# Mutations in a minibinder against a Crp/Fnr family regulator

The target was a Crp/Fnr family transcriptional regulator from Pseudomonadota.

Target sequence: MLLPTQNLSDEKRKLLKLYSALSEQDKLSLLAFAEFLLQRSVPDAEENKPTQLPEPKPIPRPEGESVVGAIKRLSESYHMLERSALLTETSSLMTAHVMHGRSAAEVIDELEALFKRHYEELVSTLREQ

Starting binder: NEEEVSEEEAERNLDKWEEIMEKLFKQFGVKNPEEAARKARKEAEDFARKLSPEEFEKKAIEFLKMFIKAMAGEDFFFSN

This is the structural model for those sequences.
Amino acid sequence: MLLPTQNLSDEKRKLLKLYSALSEQDKLSLLAFAEFLLQRSVPDAEENKPTQLPEPKPIPRPEGESVVGAIKRLSESYHMLERSALLTETSSLMTAHVMHGRSAAEVIDELEALFKRHYEELVSTLREQ
Amino acid sequence: NEEEVSEEEAERNLDKWEEIMEKLFKQFGVKNPEEAARKARKEAEDFARKLSPEEFEKKAIEFLKMFIKAMAGEDFFFSN
């Protein structure tokens, strides 16, 4: 269970399915418990974690992609990026699309630049170690 | 008169939007969710003043559904 990058999407799907079936109170409890477990300092990242930086997964951009689809694709491609760090900027781009009428293609171009920029910043930080 | 009522309606819409966005940012672990929510409010200001409260609410719900689908998957819905 330590760092199973290969079945991450399957386990994430399973977790979300279970979460969806819970009552609202139990959803809140599950989220709180998950945050607690993260804070218990699981040492898998230090013991056997590779010291090399993961490369972005190459996933082709489909024609006519939706903004939701692009965020999912980019999150999968750039799985090493922490989602909370990009969330404010991602939400700004979604606002531009949904509320201000900017096209999906234009917003997706900016989403790709956003994820790439954060990846390049991460790489730069890790090279300085 | 009606412009002042419209401005009060826009402010109520923005207050609800900011509250919702703050809860979402907290839920997803944003470091300063209050500041992020204020930015989200500012980004919605022109939009909120152009729409009736009912139309703004429809768009806000559409945004929240898309946000949850994008961040957590299609079968997942946040409730606060």
């Amino acid at each position: 269970m330590l760092l199973p990058t290969q079945n991450l999407s399957d386990e994430k799907r399973k977790l979300l399915k279970l979460y969806s079936a819970l009552s609202e109170q139990d959803k809140l409890s599950l989220l709180a418990f998950a945050e607690f477990l993260l804070q218990r300092s699981v040492p898998d990242a230090e013991e056997n974690k590779p010291t090399q930086l993961p490369e972005p997964k190459p996933i082709p951009r489909p024609e006519g992609e939706s903004v939701v689809g692009a965020i999912k694709r980019l999150s999968e491609s750039y799985h090493m990026l922490e989602r909370s760090a990009l969330l404010t900027e991602t939400s700004s781009l979604m606002t531009a699309h949904v509320m201000h009428g900017r096209s999906a293609a234009e917003v997706i171009d900016e989403l790709e630049a956003l994820f790439k920029r954060h990846y390049e910043e991460l790489v730069s930080t890790l090279r300085e170690q | 008169n009606e412009e002042e009522v419209s401005e009060e309606e826009a402010e109520r819409n923005l207050d609800k939007w900011e509250e919702i966005m703050e809860k979402l940012f907290k839920q997803f672990g944003v470091k300063n969710p209050e500041e992020a929510a204020r930015k989200a409010r500012k980004e919605a200001e022109d939009f909120a003043r152009k729409l009736s409260p009912e139309e703004f609410e429809k768009k806000a719900i559409e945004f929240l559904k898309m946000f949850i689908k994008a961040m957590a998957g299609e079968d997942f819905f946040f409730s606060n």

All structures were predicted, and each effect on binding was computed from them rather than measured.

## Step 1: A44→F/D75→A

With A44→F/D75→A, the binder was much less likely to bind than the starting design, by the model. A44, in helix 2, had only grazed target M99, while loop residue D75 had no stable partner. No reliable complex emerged. A phenyl ring may have overfilled the space at 44, but neither mutation was tested alone.

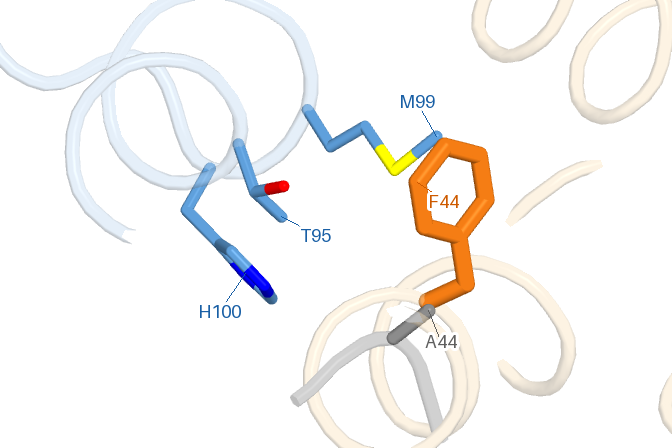
Binder A44→F near target T95, M99 and H100, with the old side chain gray, the new one orange and target residues blue. Throughout, dashed lines are the polar contacts of just the one model drawn; the text counts only contacts that most of the models share.

## Step 2: L51→M/M71→H

L51→M/M71→H made binding more likely in the model, and this variant became the current lead. In helix 3, M71 had rested against target L87 and T90. H71 kept L87, reached target I71 and hydrogen-bonded to T90, plausibly because imidazole offers both a flat packing face and polar nitrogens. Loop residue M51 brushed target M99, and binder F47 gained target H100, although F25 lost target L87. Either mutation could have contributed.

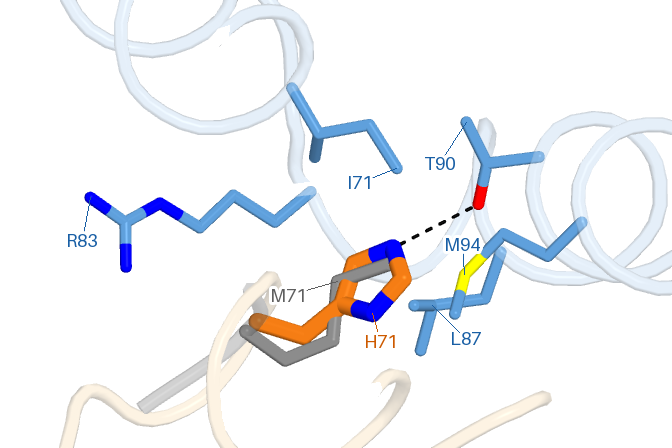
Binder M71→H with target I71, R83, L87, T90 and M94.

## Step 3: V30→A/K59→E

The model rated V30→A/K59→E less likely to bind than the current lead. Shortening loop residue V30 left only glancing contact with target S84 and L87. In helix 3, K59 had donated a hydrogen bond to the backbone of target V98, which glutamate could not replace. The binder shifted, and either loss may have mattered.

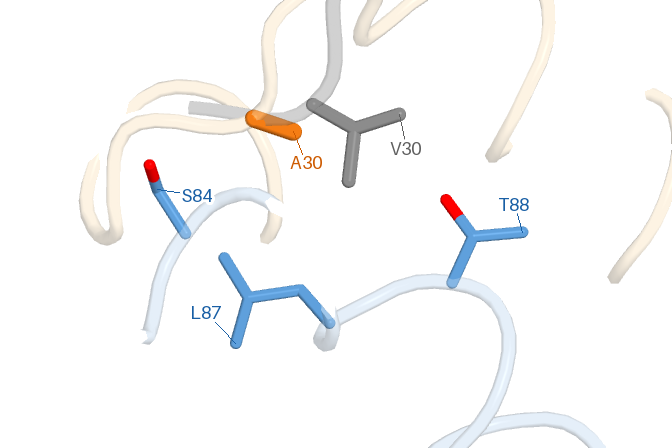
Binder V30→A with target S84, L87 and T88.

## Step 4: F28→V

F28→V left the binder far less likely to bind, by the model. F28, in helix 1, had lain against target L87, and valine gave no dependable pose. The smaller side chain probably supplied too little hydrophobic surface.

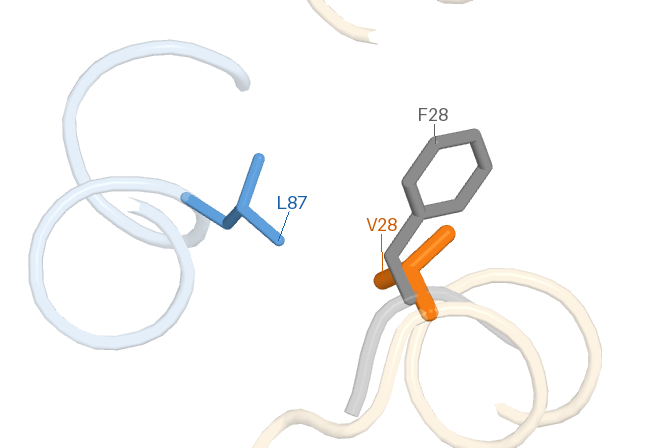
Binder F28→V beside target L87.

## Step 5: K69→E

After K69→E, the model judged binding more likely, and the mutation was carried forward. K69, in helix 3, had sat at the fringe of target V68 and K72. E69 packed against V68 and formed a salt bridge with K72, suggesting that the charge reversal turned repulsion into attraction. The accompanying shift cost some contacts, including the hydrogen bond from binder K59.

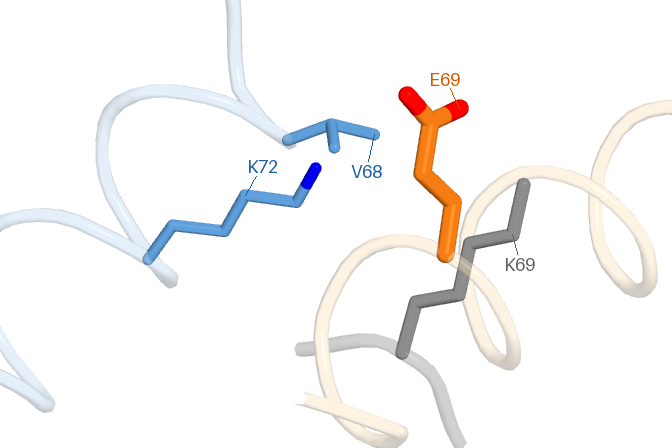
Binder K69→E with target V68 and K72.

## Step 6: F28→S

Binding was predicted to be much less likely with F28→S. Serine still touched target L87, but the binder moved and E69 lost its salt bridge. Together with the valine result, this suggested that position 28 needed a large nonpolar side chain.

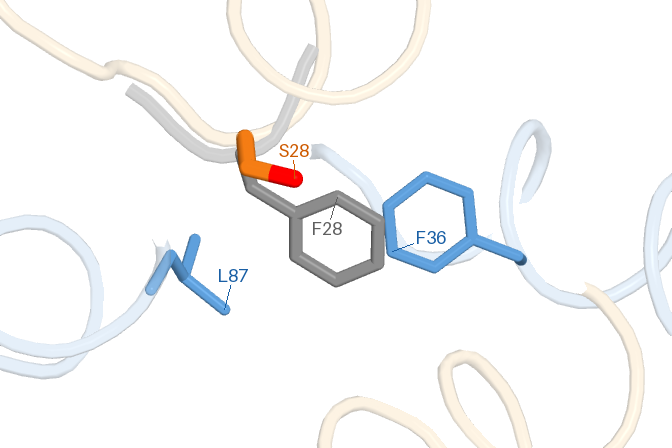
Binder F28→S with target F36 and L87.

## Step 7: V30→M/E43→L

V30→M/E43→L sharply lowered the modelled likelihood of binding. V30 had contacted target L87, and E43, in helix 2, had made hydrogen bonds to target S92 and, through a backbone contact, H100. The variant had no credible placement. Leucine lacks the carboxylate that suited S92, though the longer methionine may also have interfered.

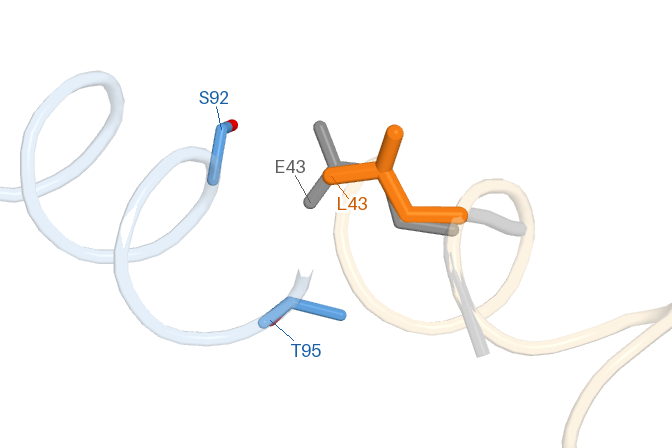
Binder E43→L near target S92 and T95.

## Step 8: F63→Q

By the model, F63→Q was far less likely to bind. From helix 3, F63 had covered target S91, M94, T95 and V98. No trustworthy complex formed with glutamine, whose polar amide was presumably a poor substitute for a ring over this patch.

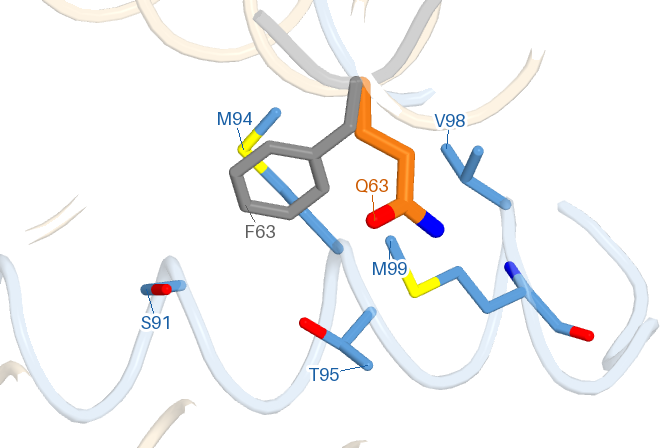
Binder F63→Q with target S91, M94, T95, V98 and M99.

## Step 9: K39→Y/E43→R

The pair K39→Y/E43→R made predicted binding much less likely. K39, in helix 2, had skimmed target T88 and S92, while E43 had hydrogen-bonded to S92. The model could not place this variant with confidence. This second replacement of E43 again pointed to a role for its carboxylate, but the bulky tyrosine confounded the comparison.

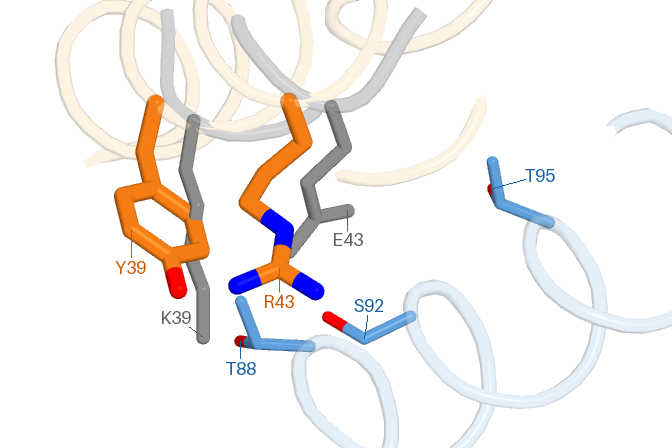
Binder K39→Y/E43→R near target T88, S92 and T95.

## Step 10: K42→E

K42→E was much less likely to bind in the model. Neither residue at this helix 2 position held a lasting target contact. Elsewhere, binder E69 lost its salt bridge and F63 lost target V98, while other contacts appeared. The contacts did not explain why this mutation cost so much.

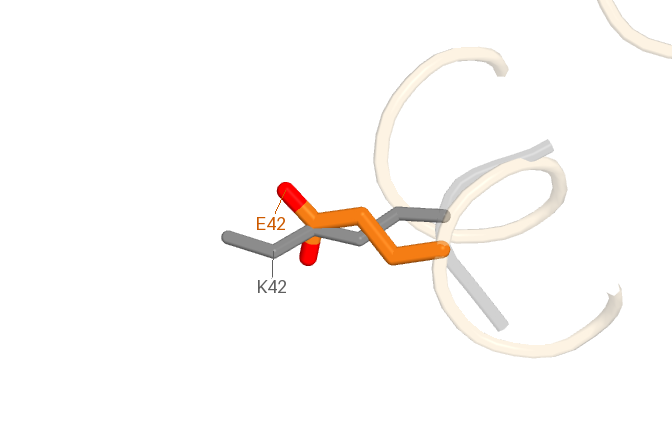
Binder K42→E, with no target residue close enough to draw.

## Step 11: F63→K

For F63→K, the computed likelihood of binding fell steeply. Lysine touched the same target residues as phenylalanine and added hydrogen bonds to S91 and T95, but the pose moved and binder W17 lost target M99. The new bonds apparently could not compensate for replacing an aromatic ring with a flexible, charged chain.

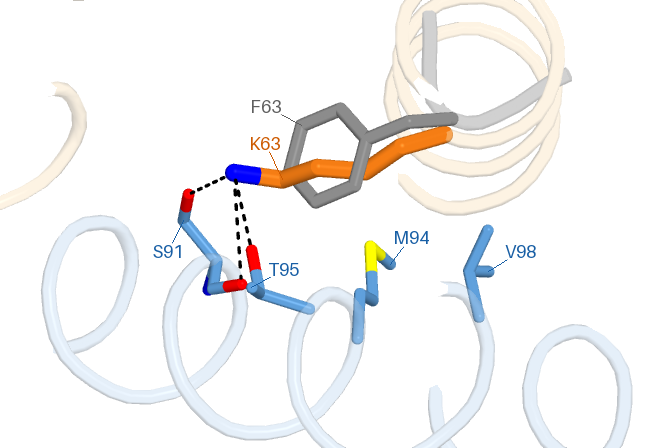
Binder F63→K with target S91, M94, T95 and V98.

## Step 12: K59→M/A70→G

The model found K59→M/A70→G far less likely to bind. K59 now only grazed target V98, whereas A70, in helix 3, fitted against target V68 and I71. No convincing pose remained. Glycine removed that methyl group and may have loosened the helix, although the methionine could share responsibility.

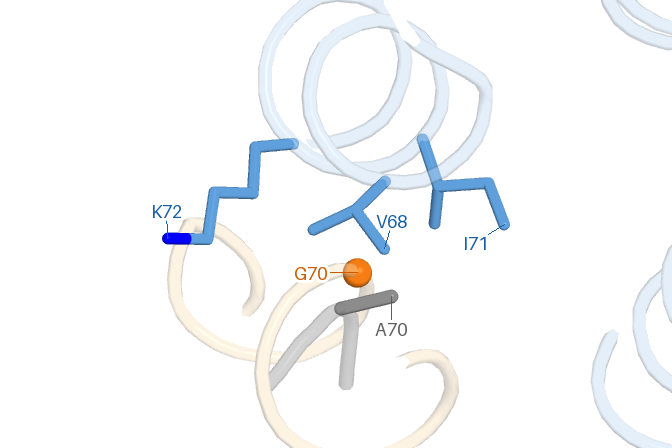
Binder A70→G with target V68, I71 and K72.

## Step 13: A36→T/F63→T

With A36→T/F63→T, binding again became much less likely in the model. T36, in helix 2, sat more closely against target T88 than alanine had, but T63 retained only target M94. The binder shifted and lost the E69 salt bridge. Loss of the ring was the likelier cause, given the single mutations at 63.

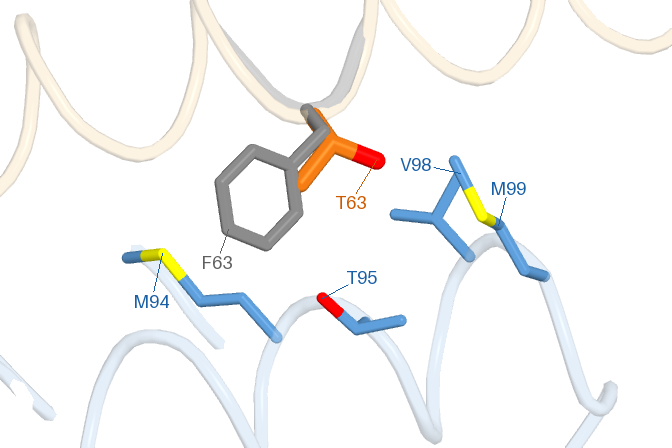
Binder F63→T with target M94, T95, V98 and M99.

## Step 14: K23→R/L64→E

K23→R/L64→E was more likely to bind, by the model, and replaced the current lead. Neither position, in helices 1 and 3 respectively, steadily touched the target before or after. In the shifted pose, binder F25 gained target T88 and F47 gained target T95 and H100, while E43 and E62 lost contacts. Any benefit appeared indirect, and its source was unclear.

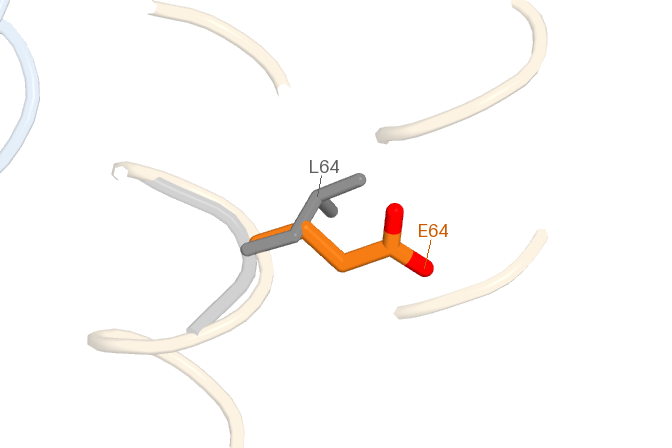
Binder L64→E, with no target residue near enough to show.

## Step 15: I61→A/S79→N

I61→A/S79→N left the design about as likely to bind, by the model, and was not retained. Position 61 in helix 3 and position 79 in the terminal loop had no persistent target contacts in either form. Binder F67 lost target L87 at little apparent cost.

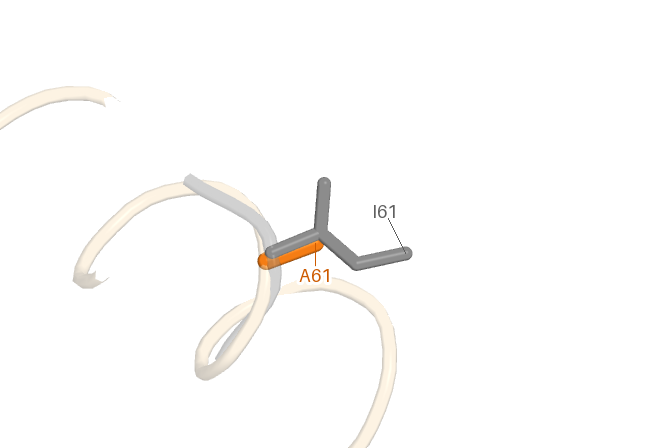
Binder I61→A, with no target residue within drawing range.

## Step 16: M21→H/A44→G/A72→G

The model considered M21→H/A44→G/A72→G more likely to bind, making it the current lead. In helix 1, M21 had made only marginal contact with target S91, whereas H21 hydrogen-bonded to it. Binder positions 44 and 72 had no steady target partner before or after. Pairing an imidazole with a hydroxyl was a plausible cause, though the glycines were not tested separately.

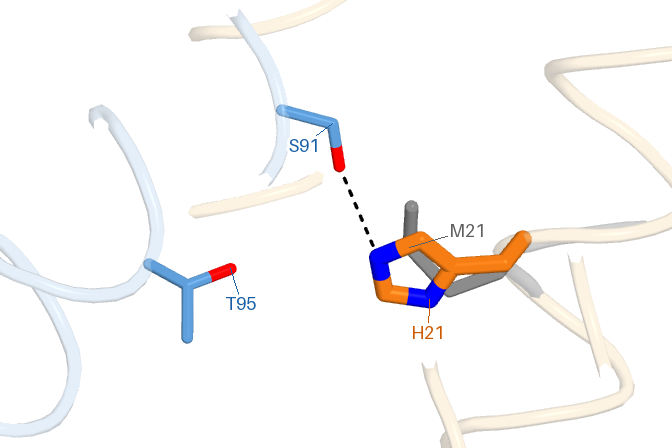
Binder M21→H with target S91 and T95.

## Step 17: K59→R/E74→L

Predicted binding was about equally likely after K59→R/E74→L, so the current lead stayed. R59 preserved lysine's contact with target M99 and added hydrogen bonds to the V98 and M99 backbone. Loop residue 74 remained on the margin of target R83. The extra bonds brought no net gain, perhaps because exposed groups already bond well with water.

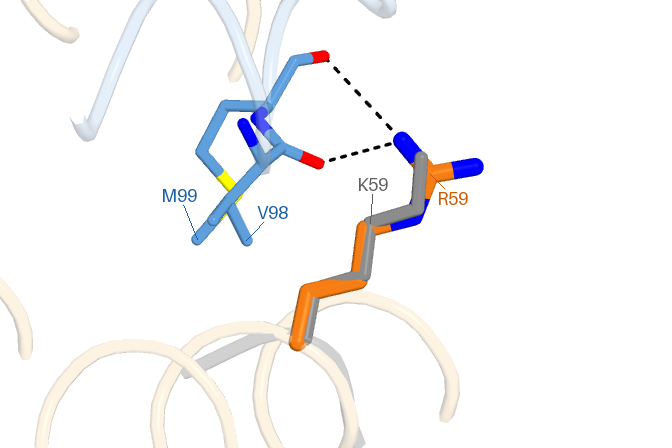
Binder K59→R with target V98 and M99.

## Step 18: W17→Y/V30→L/E74→W

W17→Y/V30→L/E74→W was far less likely to bind, by the model. In helix 1, W17 had lain against target T95 and M99; tyrosine kept M99 but traded the T95 packing for a hydrogen bond. L30 contacted target T88 instead of L87, and W74 only brushed target F36 and R83. Lost hydrophobic packing may explain the drop, but no mutation was isolated.

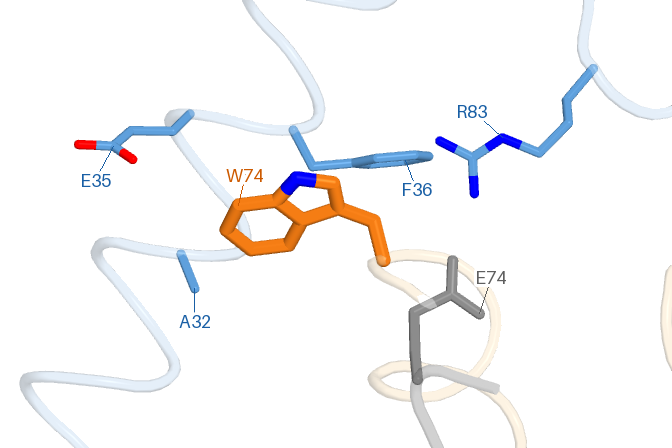
Binder E74→W with target A32, E35, F36 and R83.

## Final design

The best design came from step 16 and carried M21→H/K23→R/A44→G/L51→M/L64→E/K69→E/M71→H/A72→G. By the model, it was far more likely to bind than the starting design, with a confidently predicted interface.

Final binder: NEEEVSEEEAERNLDKWEEIHERLFKQFGVKNPEEAARKARKEGEDFARKMSPEEFEKKAIEFEKMFIEAHGGEDFFFSN

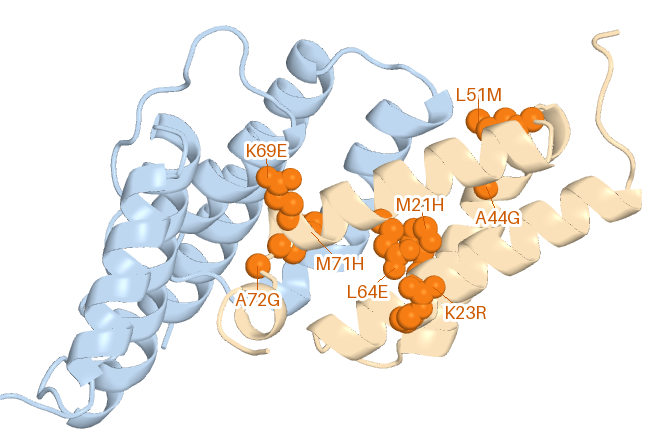
The final complex, with the target pale blue, the binder pale orange and side chains that differ from the start as orange spheres.

## What the target wants from a binder

The predictions favored broad nonpolar coverage of the target helix running from L87 to M99. The clearest preferences were binder F28 against target L87 and binder F63 against target M94, T95 and V98. Binder W17, F47 and M51 surrounded target M99, with F25, V30 and F67 covering the L87–S91 stretch. Binder M66 and the small A70 met target V68.

Among polar residues, the predictions favored binder E69 opposite target K72. With less certainty, they supported hydrogen-bonding side chains facing target hydroxyls: H71 to T90, H21 to S91 and E43 to S92.

They disfavored smaller or polar residues at binder positions 28 and 63, even when hydrogen bonds were gained, and glutamate at 42, despite its lack of target contact. Bulk at 44, glycine at 70 and replacements of V30 or E43 also warranted caution, although each was tested only alongside other mutations.